Mutating a nanobody against N-(5'-phosphoribosyl)anthranilate isomerase from Emticicia

Target sequence: MALQTLVKVSNITNLSDARYCAGMGVEMIGFVMDKFSNDYTPPEKLKEIQSWVAGVQIVGETETTDYDEVIALLQNYEIDLLQIADPGLLPRIADAGKPIILKIQAESAYLEDYLKLYGSFVEYFLIEGEELSDFFLFRLKEYAQEYPVILGFGIDAHKIHELLTDTSIKGIALKGTHEIRPGYKDYDELSEILELLEID

Starting nanobody, numbered sequentially along the chain: QVQLVESGGGLVQVGGSLRLSCVVSGSADNIIFVGWYRQAPGKRREMVADILSSGGTLYAGSVKGRFTISRDNAKKTSYLQMNNVKPEDTGVYYCRLLTIYDYWGQGTQVTVSS

All structures and binding outcomes here are computer predictions, not measurements.

Round 1. The nanobody's CDR2 was changed from L to G at position 52, and predicted binding became much stronger. L52 had rested against Y110, a tyrosine in a target loop, whereas G52 hydrogen-bonded to it through the backbone. Having no side chain, glycine probably let the main chain approach the ring more closely. Over in CDR3, I100 also gained a backbone hydrogen bond to the target's Y118. The mutation was kept.

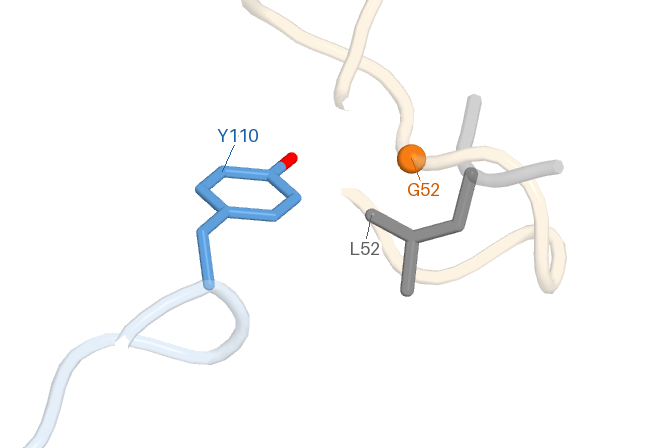
L to G at position 52 beside target Y110, with the old side chain in gray, the new residue in orange and the target in blue. Throughout, dashed lines are the polar contacts of just the one model drawn; the text counts only contacts that most of the models share.

Round 2. Three mutations came together: N to L at position 30 and F to Y at position 33 in CDR1, and I to Y at position 100 in CDR3. The modelled interaction got much weaker. Little changed in CDR1, where residue 30 still only grazed the target's L117 and residue 33 still lay against its Y110. Y100 kept contact with the target's F121 but lost the backbone hydrogen bond to Y118, and the neighbouring binder residue Y101 came off the target's P91. The larger ring may have displaced CDR3, though no mutation could be blamed individually. All three were dropped.

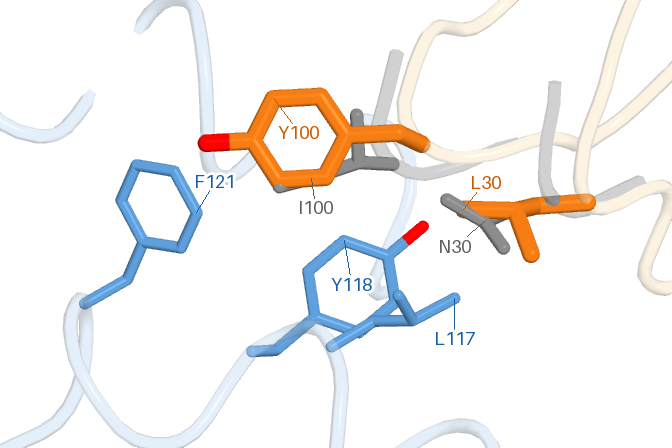
I to Y at position 100 and N to L at position 30, with target L117, Y118 and F121.

Round 3. With L to D at position 58 in CDR2, the design came out ahead in the prediction. L58 had touched the target's A109 and Y110 in the starting design, but in the best design so far it had no steady contact, and neither did the aspartate that replaced it. Aspartate generally suits an exposed position better than leucine, but the contacts did not explain the gain. D58 was carried forward alongside G52.

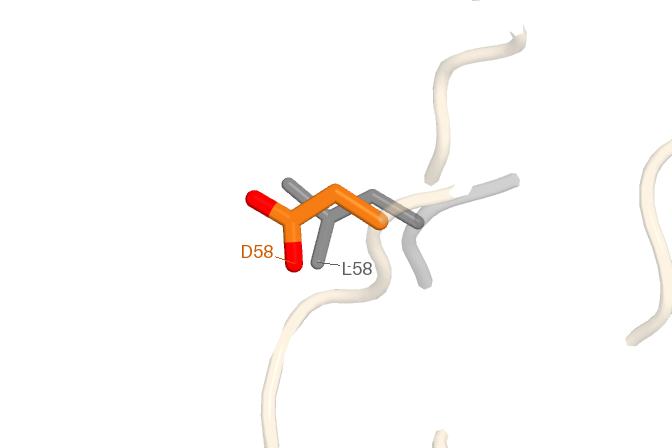
L to D at position 58, with no target residue near enough to be drawn.

Round 4. This round combined F to N at position 33, I to L at position 100 and D to G at position 102, and predicted binding improved. N33 stayed against the target's Y110. L100 kept the backbone hydrogen bond to Y118 and the contacts with Y118 and F121, while also reaching the target's P91 and L117. In CDR3, D102 had sat near the target's D86, one negative charge beside another; G102 removed that pairing and formed a backbone-to-backbone hydrogen bond with the target's G88.

Elsewhere, the binder's R44 met the target's E63, G56 made a backbone hydrogen bond to Y110, and L98 settled against Y114. Relief of charge repulsion was a plausible contributor, but the credit belonged to the set, and all three mutations were kept.

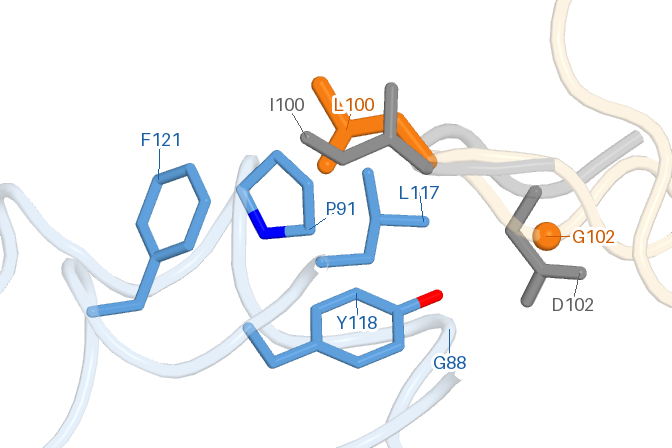
I to L at position 100 and D to G at position 102, with target G88, P91, L117, Y118 and F121.

Round 5. Changing L to S at position 100 made the design less likely to bind, by the model. Leucine had covered a hydrophobic patch formed by the target's helical residues P91, L117, Y118 and F121. Serine touched only L117 and lost the backbone hydrogen bond to Y118. The binder's L98 shifted from the target's Y114 to P87, and new contacts from N30 to the target's L117 and from Y101 to its R92 did not compensate. A small polar side chain apparently left too much of the patch uncovered, so L100 stayed.

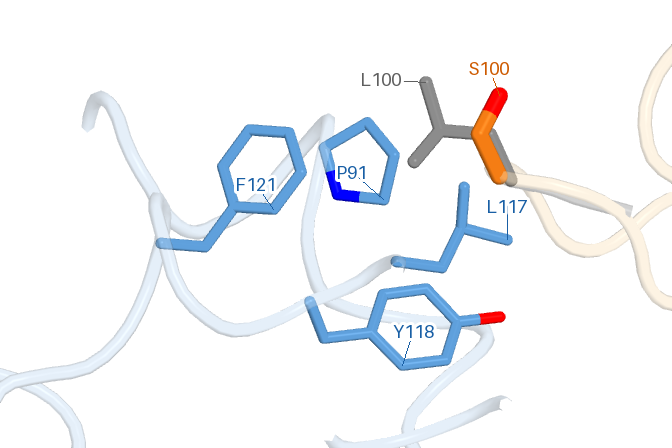
L to S at position 100, with target P91, L117, Y118 and F121.

Round 6. The mutations were N to L at position 33, L to I at position 100 and G to D at position 102. Predicted binding was weaker. L33 still touched the target's Y110, but the other two changes were reversions and brought back the earlier contacts. I100 no longer reached the target's P91 or L117, and D102 again sat near D86, without the backbone hydrogen bond to G88. The contacts that the binder's R44, G56 and L98 had gained in round 4 disappeared too. This fitted the idea that an acid at position 102 was unfavorable, without isolating it. The set was discarded.

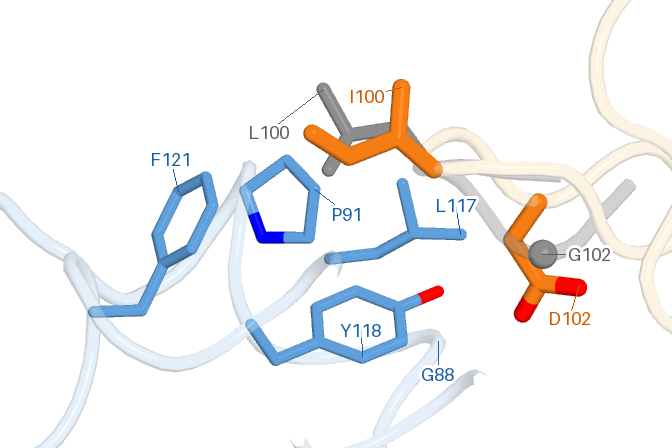
L to I at position 100 and G to D at position 102, with target G88, P91, L117, Y118 and F121.

Round 7. In CDR3, L to F at position 98 left the design far behind in the prediction. Where leucine had leaned on the target's Y114, phenylalanine lay against P87 and G88 instead. The effects spread: the binder's I32 lost contact with the target's Y118, and hydrogen bonds broke between framework residue R45 and the target's T65, and between G56 and the target's Y110. The rigid ring probably did not fit the leucine's space and shifted the nanobody. L98 was retained.

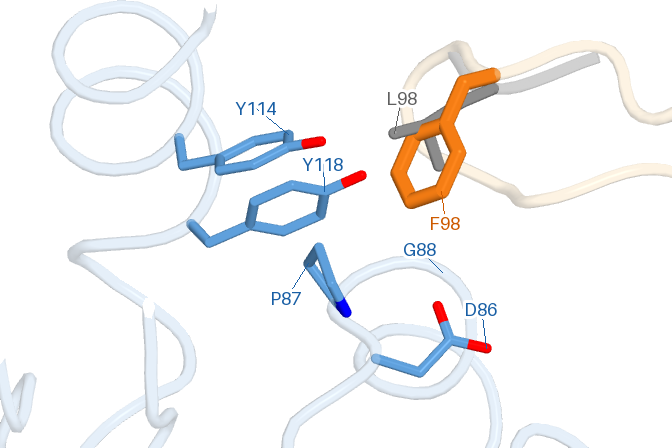
L to F at position 98, with target D86, P87, G88, Y114 and Y118.

Round 8. L to Y at position 98 also sharply reduced predicted binding. Tyrosine likewise left the target's Y114 for P87 and G88, and it added a hydrogen bond to D86. However, the binder's R45 again lost its hydrogen bond to T65, and both I32 and L100 stopped resting against the target's Y118. The similar behaviour of the two rings suggested a problem of size and shape that an extra hydrogen bond could not offset. Leucine remained in place.

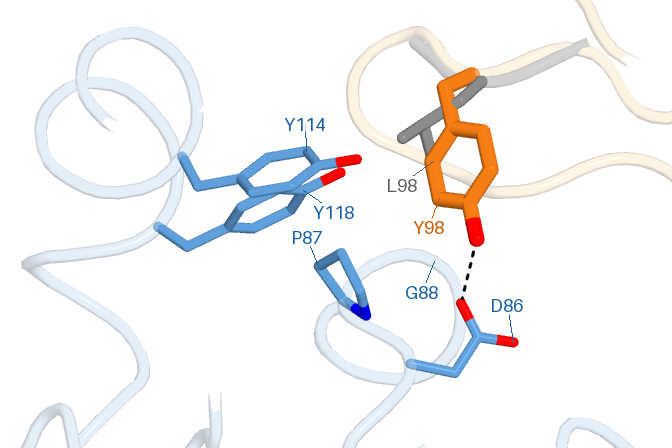
L to Y at position 98, with target D86, P87, G88, Y114 and Y118.

Round 9. CDR1 was changed from I to V at position 32, and predicted binding was essentially unchanged. Isoleucine had touched the target's Y110, D113, Y114, L117 and Y118, while the shorter valine reached only Y110 and D113. The binder's D50 also lost its hydrogen bond to Y110, although D58 moved against the target's S108 and Y110. Those gains may have balanced the losses, or the lost contacts may have mattered less than they appeared to. With no clear advantage to valine, I32 stayed.

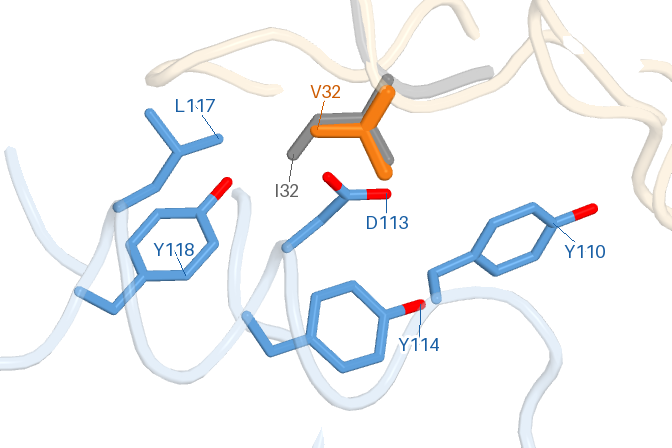
I to V at position 32, with target Y110, D113, Y114, L117 and Y118.

Round 10. On its own, L to I at position 100 left the modelled interaction about the same. Isoleucine gave up the leucine's packing against the target's P91, L117 and Y118, but kept the F121 contact and the backbone hydrogen bond to Y118. Either aliphatic residue seemed adequate, which suggested that the changes in rounds 4 and 6 owed more to position 33, position 102 or both. The best design so far kept L100.

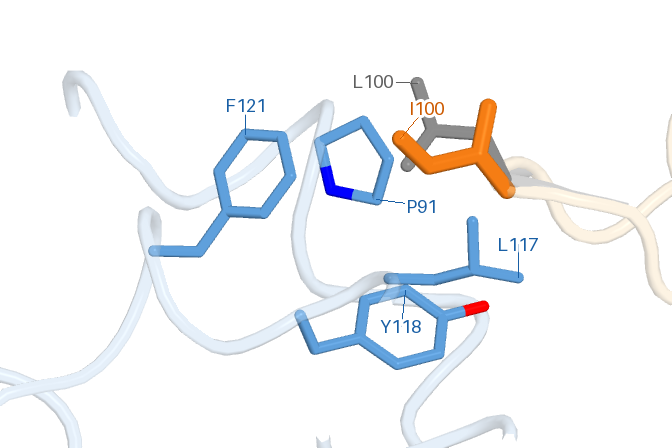
L to I at position 100, with target P91, L117, Y118 and F121.

Round 11. D to N at position 50 and D to R at position 58, both in CDR2, were combined with L to P at position 98. The design was far less likely to bind, by the model, and could not be placed reliably on the target, so there were no new contacts to compare. Previously, D50 had rested against the target's Y110 and hydrogen-bonded to it, D58 had only skimmed that loop, and L98 had met Y114. Removing two negative charges, adding a positive one or constraining CDR3 with proline could each have contributed. None was adopted.

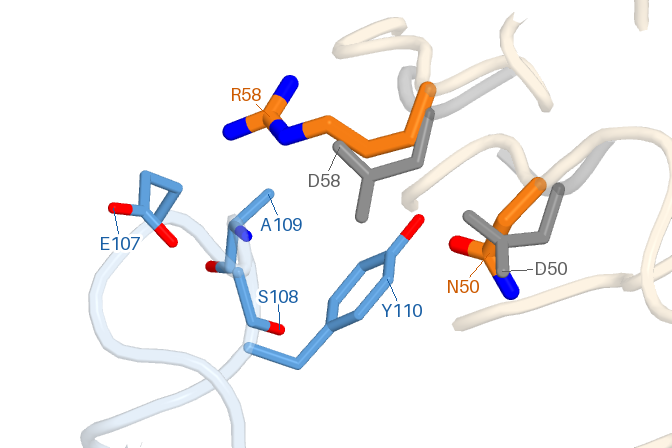
D to R at position 58 and D to N at position 50, overlaid on the earlier pose, with target E107, S108, A109 and Y110.

Round 12. The single mutation D to L at position 50 made predicted binding much weaker, with no dependable binding mode. Aspartate can accept a hydrogen bond from a tyrosine hydroxyl, as it appeared to do with the target's Y110, and a leucine side chain cannot. That bond had vanished at no evident cost in round 9, however, so the aspartate's compact shape or charge probably mattered as well. D50 was retained.

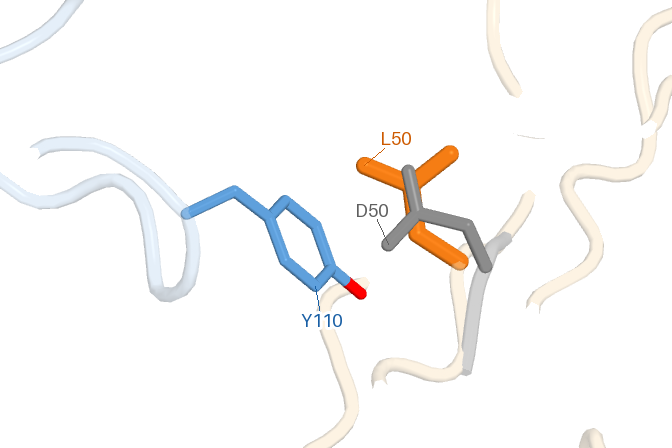
D to L at position 50, overlaid on the earlier pose, with target Y110.

Round 13. With N to L at position 33, G to F at position 52 and L to A at position 98, the design fell far behind in the prediction. The model found no convincing placement for it. The binder's N33 and G52 had both contacted the target's Y110, and L98 had touched Y114. Since L33 had still allowed a complex in round 6, a ring crowding position 52 or the shortened side chain at 98 seemed likelier causes, though neither was tested alone. The set was dropped.

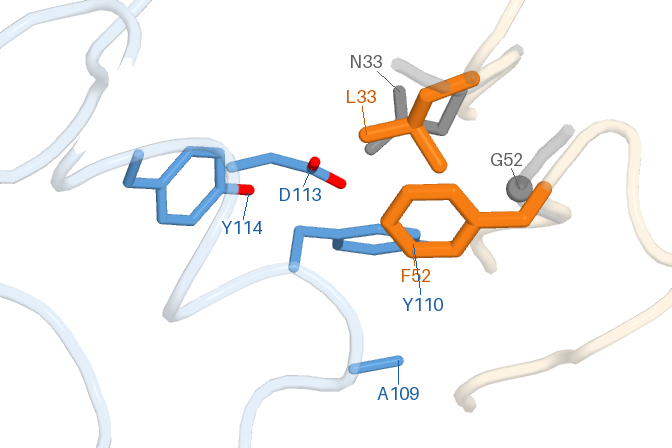
G to F at position 52 and N to L at position 33, overlaid on the earlier pose, with target A109, Y110, D113 and Y114.

Round 14. After D to F at position 50, predicted binding dropped steeply and the position of the nanobody became uncertain. Phenylalanine might in principle stack with the target's Y110, but it is much bulkier than aspartate and lacks its hydrogen-bonding oxygens. Together with round 12, this suggested that the position suited a small polar residue better than a hydrophobic one. The aspartate stayed.

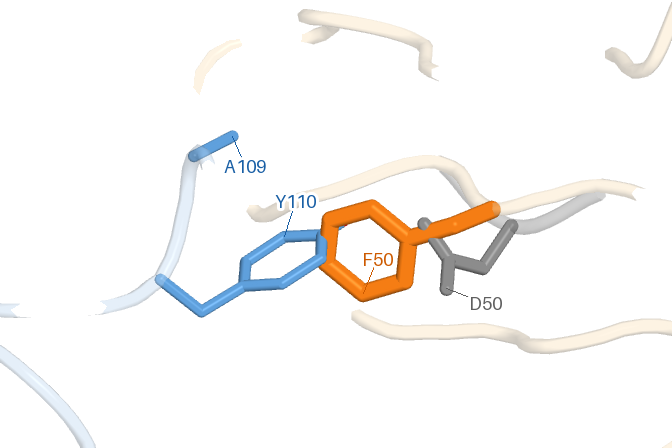
D to F at position 50, overlaid on the earlier pose, with target A109 and Y110.

Round 15. The mutations were D to Y at position 58, R to L at position 96 and L to E at position 100. The modelled interaction got far weaker, leaving no trustworthy complex. The binder's D58 had been only marginally involved, but R96 in CDR3 had formed a salt bridge with the target's D86, which leucine could not make. Glutamate also put a charge where L100 had covered the hydrophobic patch around the target's Y118 and F121. Both were plausible costs that this round could not separate, and nothing was carried forward.

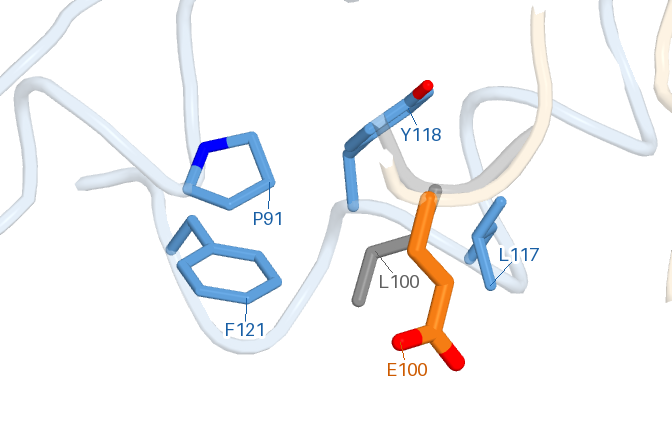
L to E at position 100, overlaid on the earlier pose, with target P91, L117, Y118 and F121.

Round 16. G to I at position 52 and T to S at position 57 in CDR2 came with T to K at position 99 in CDR3. Predicted binding was greatly reduced, and the model again settled on no reliable arrangement. G52 and T99 had made backbone hydrogen bonds to the target's Y110 and Y118 respectively, while T57 had only brushed Y110. Branched isoleucine may have obstructed the close approach that glycine allowed, although the long, charged lysine could also have been responsible. All three were discarded.

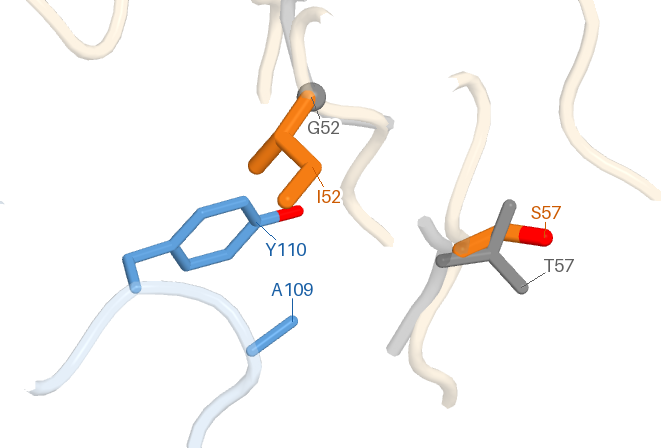
G to I at position 52 and T to S at position 57, overlaid on the earlier pose, with target A109 and Y110.

The best design overall came from round 4. It carried F to N at position 33, L to G at position 52, L to D at position 58, I to L at position 100 and D to G at position 102. Its interface was modelled with confidence, and its predicted binding was much stronger than that of the starting nanobody.

Final sequence: QVQLVESGGGLVQVGGSLRLSCVVSGSADNIINVGWYRQAPGKRREMVADIGSSGGTDYAGSVKGRFTISRDNAKKTSYLQMNNVKPEDTGVYYCRLLTLYGYWGQGTQVTVSS

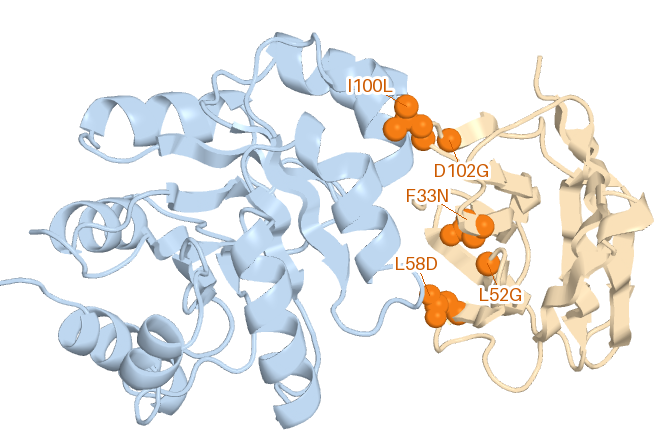
The whole final complex, with the target in pale blue, the nanobody in pale orange and the side chains that differ from the start as orange spheres.

For this target, the predictions favor surrounding Y110 with small or polar binder residues: aspartate at 50, glycine at 52 and 56, and asparagine at 33. The glycine at 52 had the clearest support as an improvement, while the benefit of aspartate at nearby 58 remained unexplained. Against the target helix carrying Y114, L117, Y118 and F121, they favor medium-sized aliphatic side chains: isoleucine or valine at 32, leucine at 98, and leucine or isoleucine at 100, with the backbone at 99 and 100 hydrogen-bonding to Y118.

Near the target's D86 and G88, the favored design had arginine at 96 for the salt bridge and glycine at 102, though neither was tested alone. Its Y101 lay against the target's P91 and R92, and framework residues Y37, R44, R45 and W104 met the target loops carrying F36, E63 and T65. The predictions most clearly argue against hydrophobic replacements at 50, aromatic rings at 98 and serine at 100. They also suggest avoiding bulk at 52 and, more tentatively, a ring or a charge at 100 and a negative charge at 102.